Nanobody mutations against a CopC domain-containing protein

Target, a CopC domain-containing protein from Betaproteobacteria: MQVTLKYSMRAFAAAMLFAAAQLAQAHAHMTRAEPAVGAAVAAPKQVTLEFDDALEPAFSSVEVTDAAGKTVTSGKSRIDGHDKKRMSVDLETLTPGTYRVKWVAVAADGHRTERSYTFDVKH

Starting nanobody: QVQLVESGGGLVQAGGSLRLSCAASGRTRSILTAGWFRQAPGKEREFVAVVYVIEGDTDYAHSVKGRFTISRDNAKNTVYLQMNSLKPEDTAVYYCAVNTGSAKSDDFQYWGQGTQVTVSS

The site spans strands and loops of the target, chiefly His27 to Arg32, Val37, Gly38, Trp103, Thr113 and Arg115. All three nanobody binding loops, CDR1 to CDR3, reach it. Numbering is sequential along each chain, and mutated residues always belong to the binder. All structures and binding effects here are computed, with no experimental measurement behind them. Each step is compared with the baseline, the best design so far.

Step 1, Asp57Gly in CDR2, is predicted to weaken binding greatly. Asp57 hydrogen-bonds to target His27 and His29 and rests against the latter. Glycine has no side chain to offer these histidines and also loosens the backbone, either of which may explain why the variant has no reliable binding pose. The baseline stays.

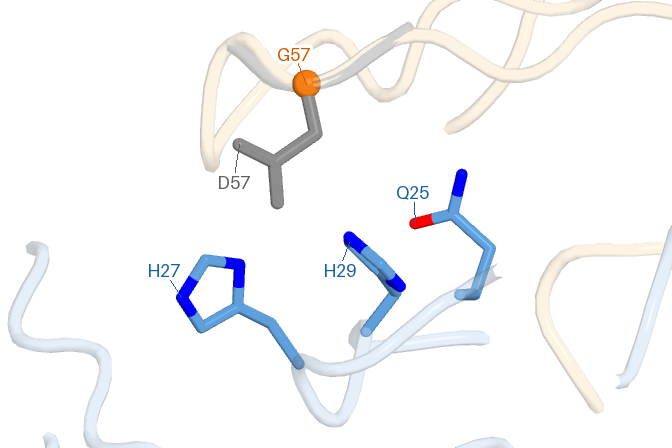
Asp57Gly overlaid on the baseline pose near target Gln25, His27 and His29, with the old residue gray, the new one orange and target residues blue. Only one of the repeated predictions is pictured each time, with dashes for its possible hydrogen bonds; a bond that most other predictions lack is treated as absent in the text.

Step 2, Leu32Val/Gly101Arg, is expected to hurt badly. Leu32 in CDR1 lies against target Met30, Thr31, Arg32 and Val37, while Gly101 in CDR3 grazes Thr31 and Arg32. Valine may be too short for this patch, and arginine may crowd or repel target Arg32. The effects cannot be separated, and both mutations are dropped.

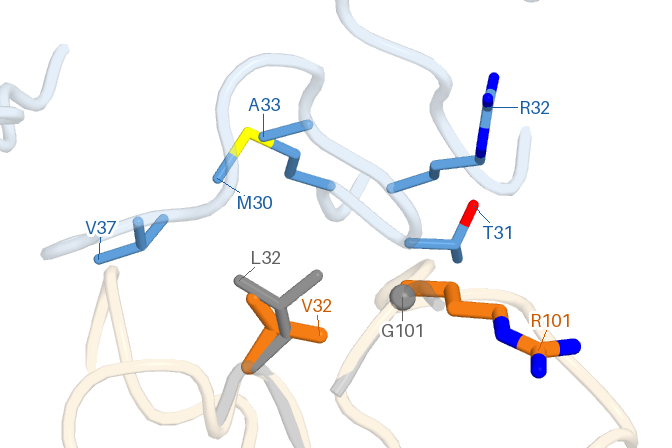
Leu32Val/Gly101Arg on the baseline pose, with target Met30 to Ala33 and Val37.

In step 3, Thr33Asp is predicted to weaken binding sharply. This CDR1 threonine only brushes target Met30, so lost contacts explain little. Placing a charge beside a nonpolar residue is one possible cost. Threonine stays.

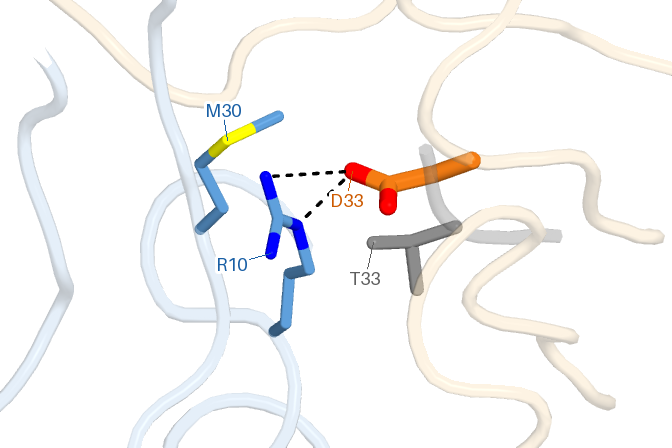
Thr33Asp with target Arg10 and Met30.

Step 4, Arg29Lys in CDR1, is predicted to strengthen binding. Arginine rests on target Gly38, whereas lysine keeps the positive charge and only skims Val37 and Gly38. The pose shifts, and binder Ile54 loses its packing against target Val37. These lighter contacts do not explain the gain. Lys29 enters the baseline.

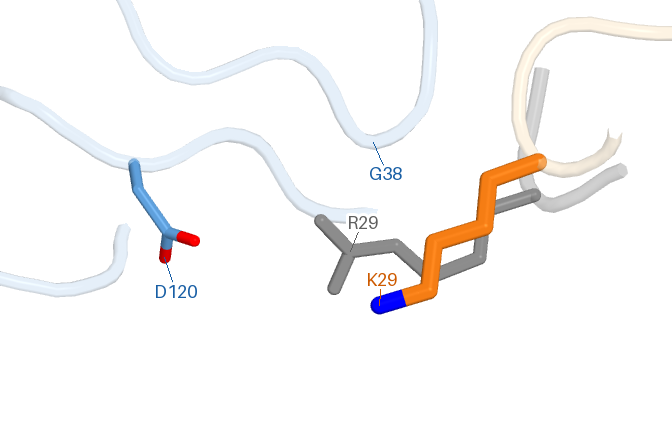
Arg29Lys with target Gly38 and Asp120.

Step 5, Ser102Lys/Asp106Glu in CDR3, is expected to hurt severely. Ser102 sits at the edge of target Arg32, and Asp106 leans on target Thr31. Lysine could bring like charges together, while glutamate lengthens the acid by one carbon. This pair alone cannot show which matters, and it is set aside.

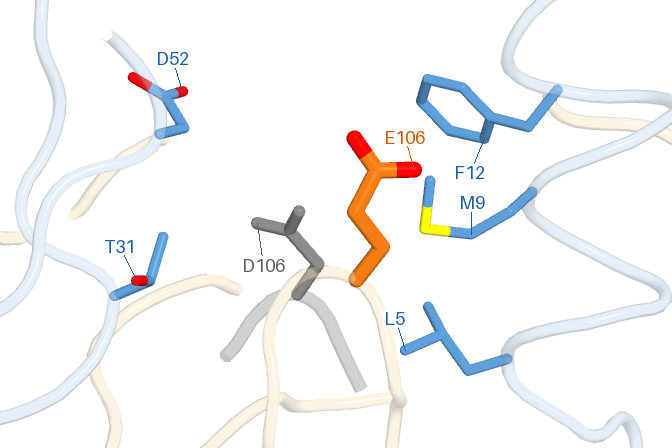
Asp106Glu on the baseline pose, with target residues including Thr31 and Asp52.

For step 6, Asp59Leu/Asp106Gln is predicted to weaken binding by a wide margin. Asp59 in CDR2 has no consistent partner, while Asp106 touches target Thr31. Removing two negative charges may suit this arginine-bearing site poorly, but the variant gives no dependable pose to check that against. Both aspartates stay.

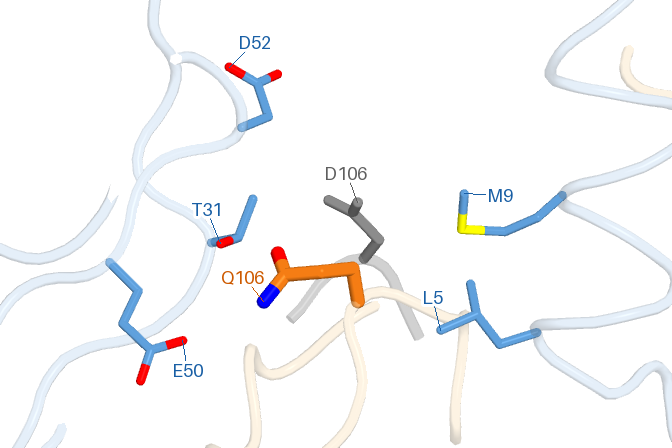
Asp106Gln on the baseline pose, with target residues including Thr31, Glu50 and Asp52.

Step 7, Ser30Val/Tyr52Ala, is expected to hurt greatly. Ser30 in CDR1 hydrogen-bonds to the backbone of target Val37, and Tyr52 in CDR2 packs against target His29. Valine lacks the hydroxyl and alanine lacks the ring, so either loss could be responsible. Neither mutation is kept.

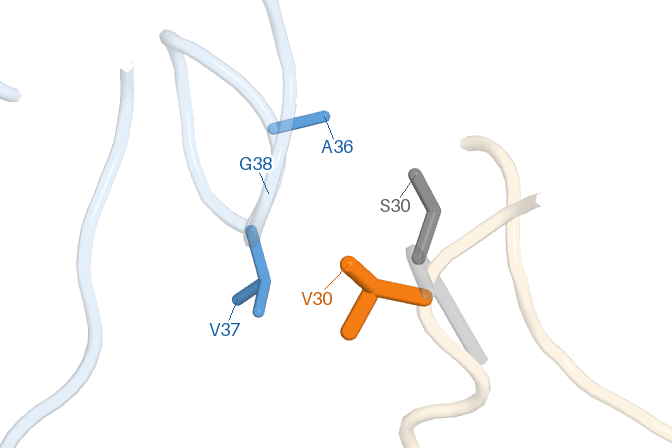
Ser30Val on the baseline pose, beside target Ala36, Val37 and Gly38.

In step 8, Ser102Lys alone is predicted to weaken binding severely. The small serine makes only glancing contact with target Arg32, and a long cation probably fits poorly beside that arginine. This mutation is enough to account for the result of step 5, leaving the effect of Asp106Glu open. The baseline keeps serine.

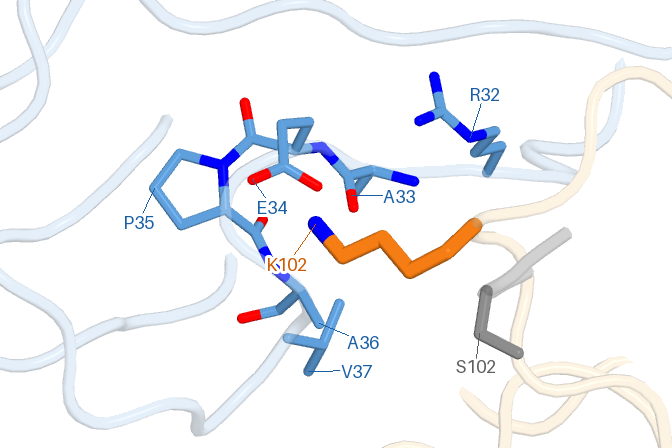
Ser102Lys on the baseline pose, along target Arg32 to Val37.

Step 9, Tyr52His/Gly101Asn, is expected to hurt badly. Histidine offers target His29 a smaller, more polar ring than tyrosine does. Gly101 lies just within reach of target Thr31, Arg32 and Ala33, where there may be little room for a side chain. Either change could disturb the fit, and the pair is discarded.

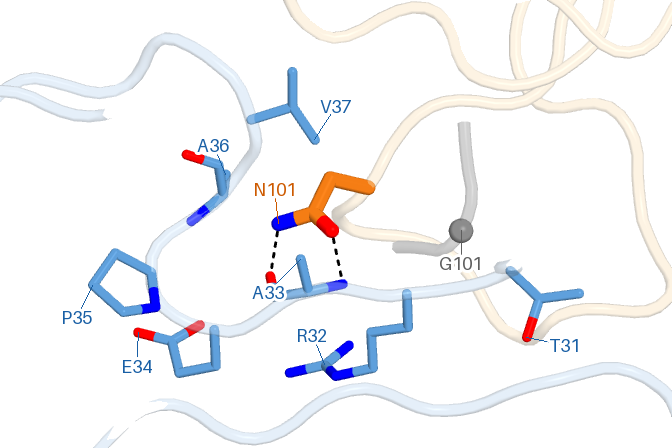
Gly101Asn alongside target Thr31 to Val37.

With Glu55Tyr/Asn99Lys, step 10 is predicted to weaken binding greatly. Glu55 in CDR2 packs against target His29 and Trp103, hydrogen-bonds to the Met30 backbone, and makes a backbone hydrogen bond with Arg115. Asn99 in CDR3 bonds to the backbone of target Thr31. Such bonds demand precise reach and direction, which a bulky ring or a long amine may not reproduce. The baseline is unchanged.

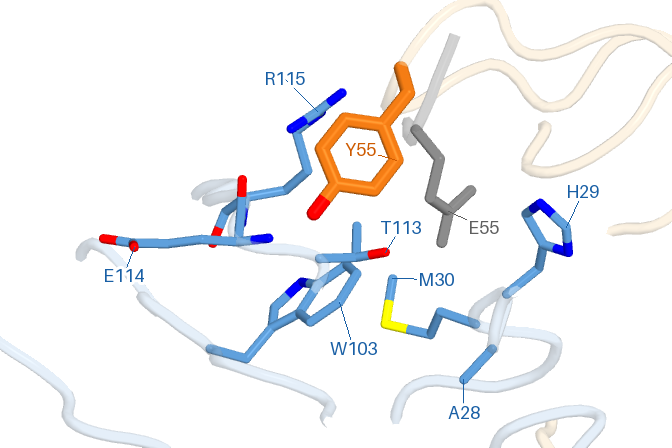
Glu55Tyr on the baseline pose, with target residues including His29, Met30, Trp103 and Arg115.

Step 11, Asp106Glu/Gln109Asp in CDR3, is expected to help. Glu106 keeps the contact with target Thr31, reaches Asp52 and forms a salt bridge with Lys85. Position 109 has no lasting target contact before or after, and binder Ser30 loses its hydrogen bond to target Val37. The longer acid reaching a positive partner is a plausible reason for the gain, although neither mutation is tested alone. Both join the baseline.

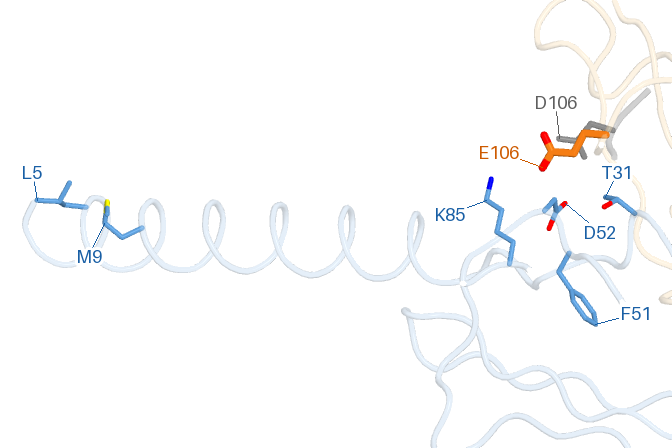
Asp106Glu with target residues including Thr31, Asp52 and Lys85.

In step 12, Ile54Met/Gly56Glu in CDR2 is predicted to strengthen binding. In the current baseline, Ile54 lies against target Val37 and Arg115. The pose shifts, and Met54 instead meets target Met30, Trp103 and Tyr117, keeping the backbone hydrogen bond to Arg115. Flexible, unbranched methionine may fit this largely aromatic patch better. Position 56 makes no steady contact as either residue, but an indirect contribution remains possible. Both mutations are carried forward.

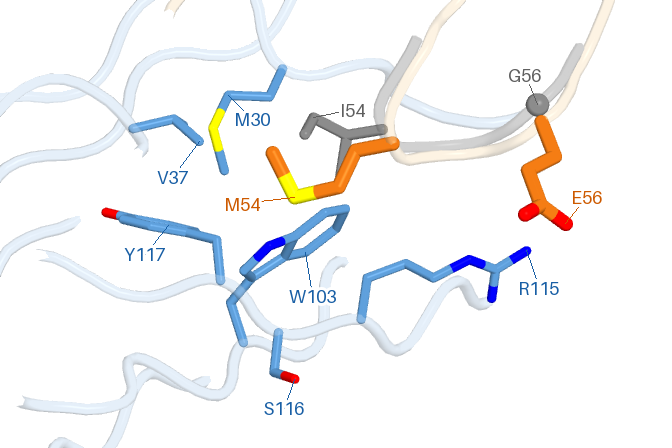
Ile54Met/Gly56Glu with target Met30, Val37, Trp103 and Arg115 to Tyr117.

Step 13, Glu55Phe/Lys104Arg, is expected to hurt severely. Glu55 sits among target His29, Trp103 and Thr113, and a phenyl ring cannot replace its hydrogen bond to the Met30 backbone. Lys104 in CDR3 only grazes target Arg32 and Glu50, and arginine preserves its charge. Position 55 is therefore the likelier cause, though it is not isolated. The pair is dropped.

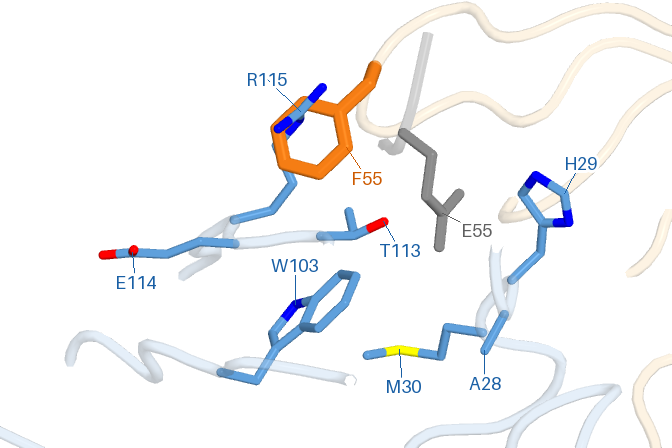
Glu55Phe on the baseline pose, with target residues including His29, Met30, Trp103 and Thr113.

For step 14, Leu32Arg/Glu55Ser is predicted to weaken binding sharply. Leu32 covers target Met30, Thr31 and Arg32, so arginine would replace nonpolar packing with a positive charge next to another. Serine is probably too short to make the side-chain contacts of Glu55. Either could account for the loss, and neither is kept.

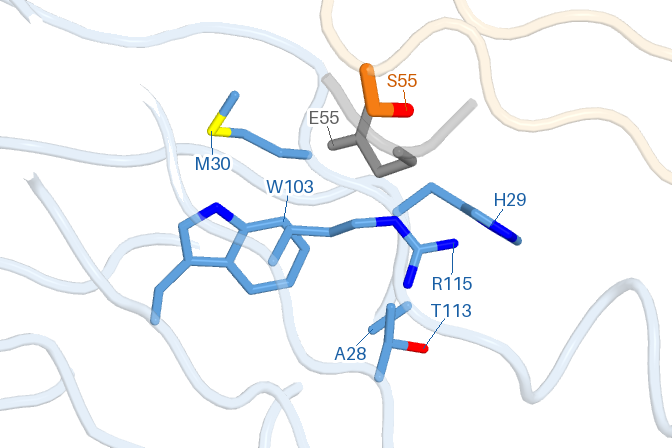
Glu55Ser with target Ala28 to Met30, Trp103, Thr113 and Arg115.

Step 15, Asp57Ser/Gly101Ser, is expected to hurt greatly. Asp57 hydrogen-bonds to target His29, and serine has less reach and no charge. At position 101, even a small side chain may crowd target Thr31 and Arg32, which glycine just touches. The result agrees with step 1 without separating the two mutations. The baseline stands.

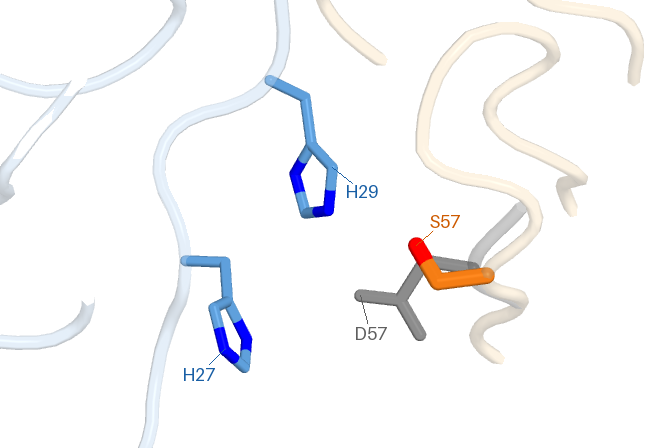
Asp57Ser on the baseline pose, beside target His27 and His29.

The best design is the one from step 12, carrying Arg29Lys/Ile54Met/Gly56Glu/Asp106Glu/Gln109Asp. It is predicted to bind far more strongly than the starting nanobody, with moderate confidence in the modelled interface.

Final sequence: QVQLVESGGGLVQAGGSLRLSCAASGRTKSILTAGWFRQAPGKEREFVAVVYVMEEDTDYAHSVKGRFTISRDNAKNTVYLQMNSLKPEDTAVYYCAVNTGSAKSEDFDYWGQGTQVTVSS

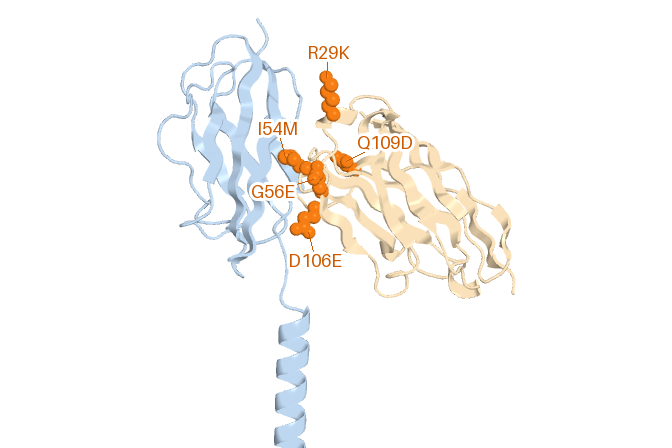
The whole final complex, with the target pale blue, the binder pale orange and side chains that differ from the start as orange spheres.

The predictions favor a binder that holds target His29 to Arg32 with all three loops. In CDR2, this means tyrosine at 52 and aspartate at 57 against target His29, and glutamate at 55 bonding to the target Met30 backbone. Nonpolar Leu32 in CDR1 covers target Met30 to Arg32, and Asn99 in CDR3 bonds to the target Thr31 backbone. Of these binder residues, only Asp57 is changed on its own.

The favored design also has methionine at 54 against target Met30, Trp103 and Tyr117, and glutamate at 106, long enough to reach target Lys85 despite the like charge of nearby Asp52. Each arrives with a second, acidic mutation that may share the credit. Lysine is preferred to arginine at 29, for no clear structural reason.

The predictions argue most directly against glycine at binder position 57, aspartate at 33 and lysine at 102. Paired mutations also suggest avoiding other new positive charges near target Arg32, any side chain at 101, a smaller residue at 52, and aromatic or short replacements for Glu55.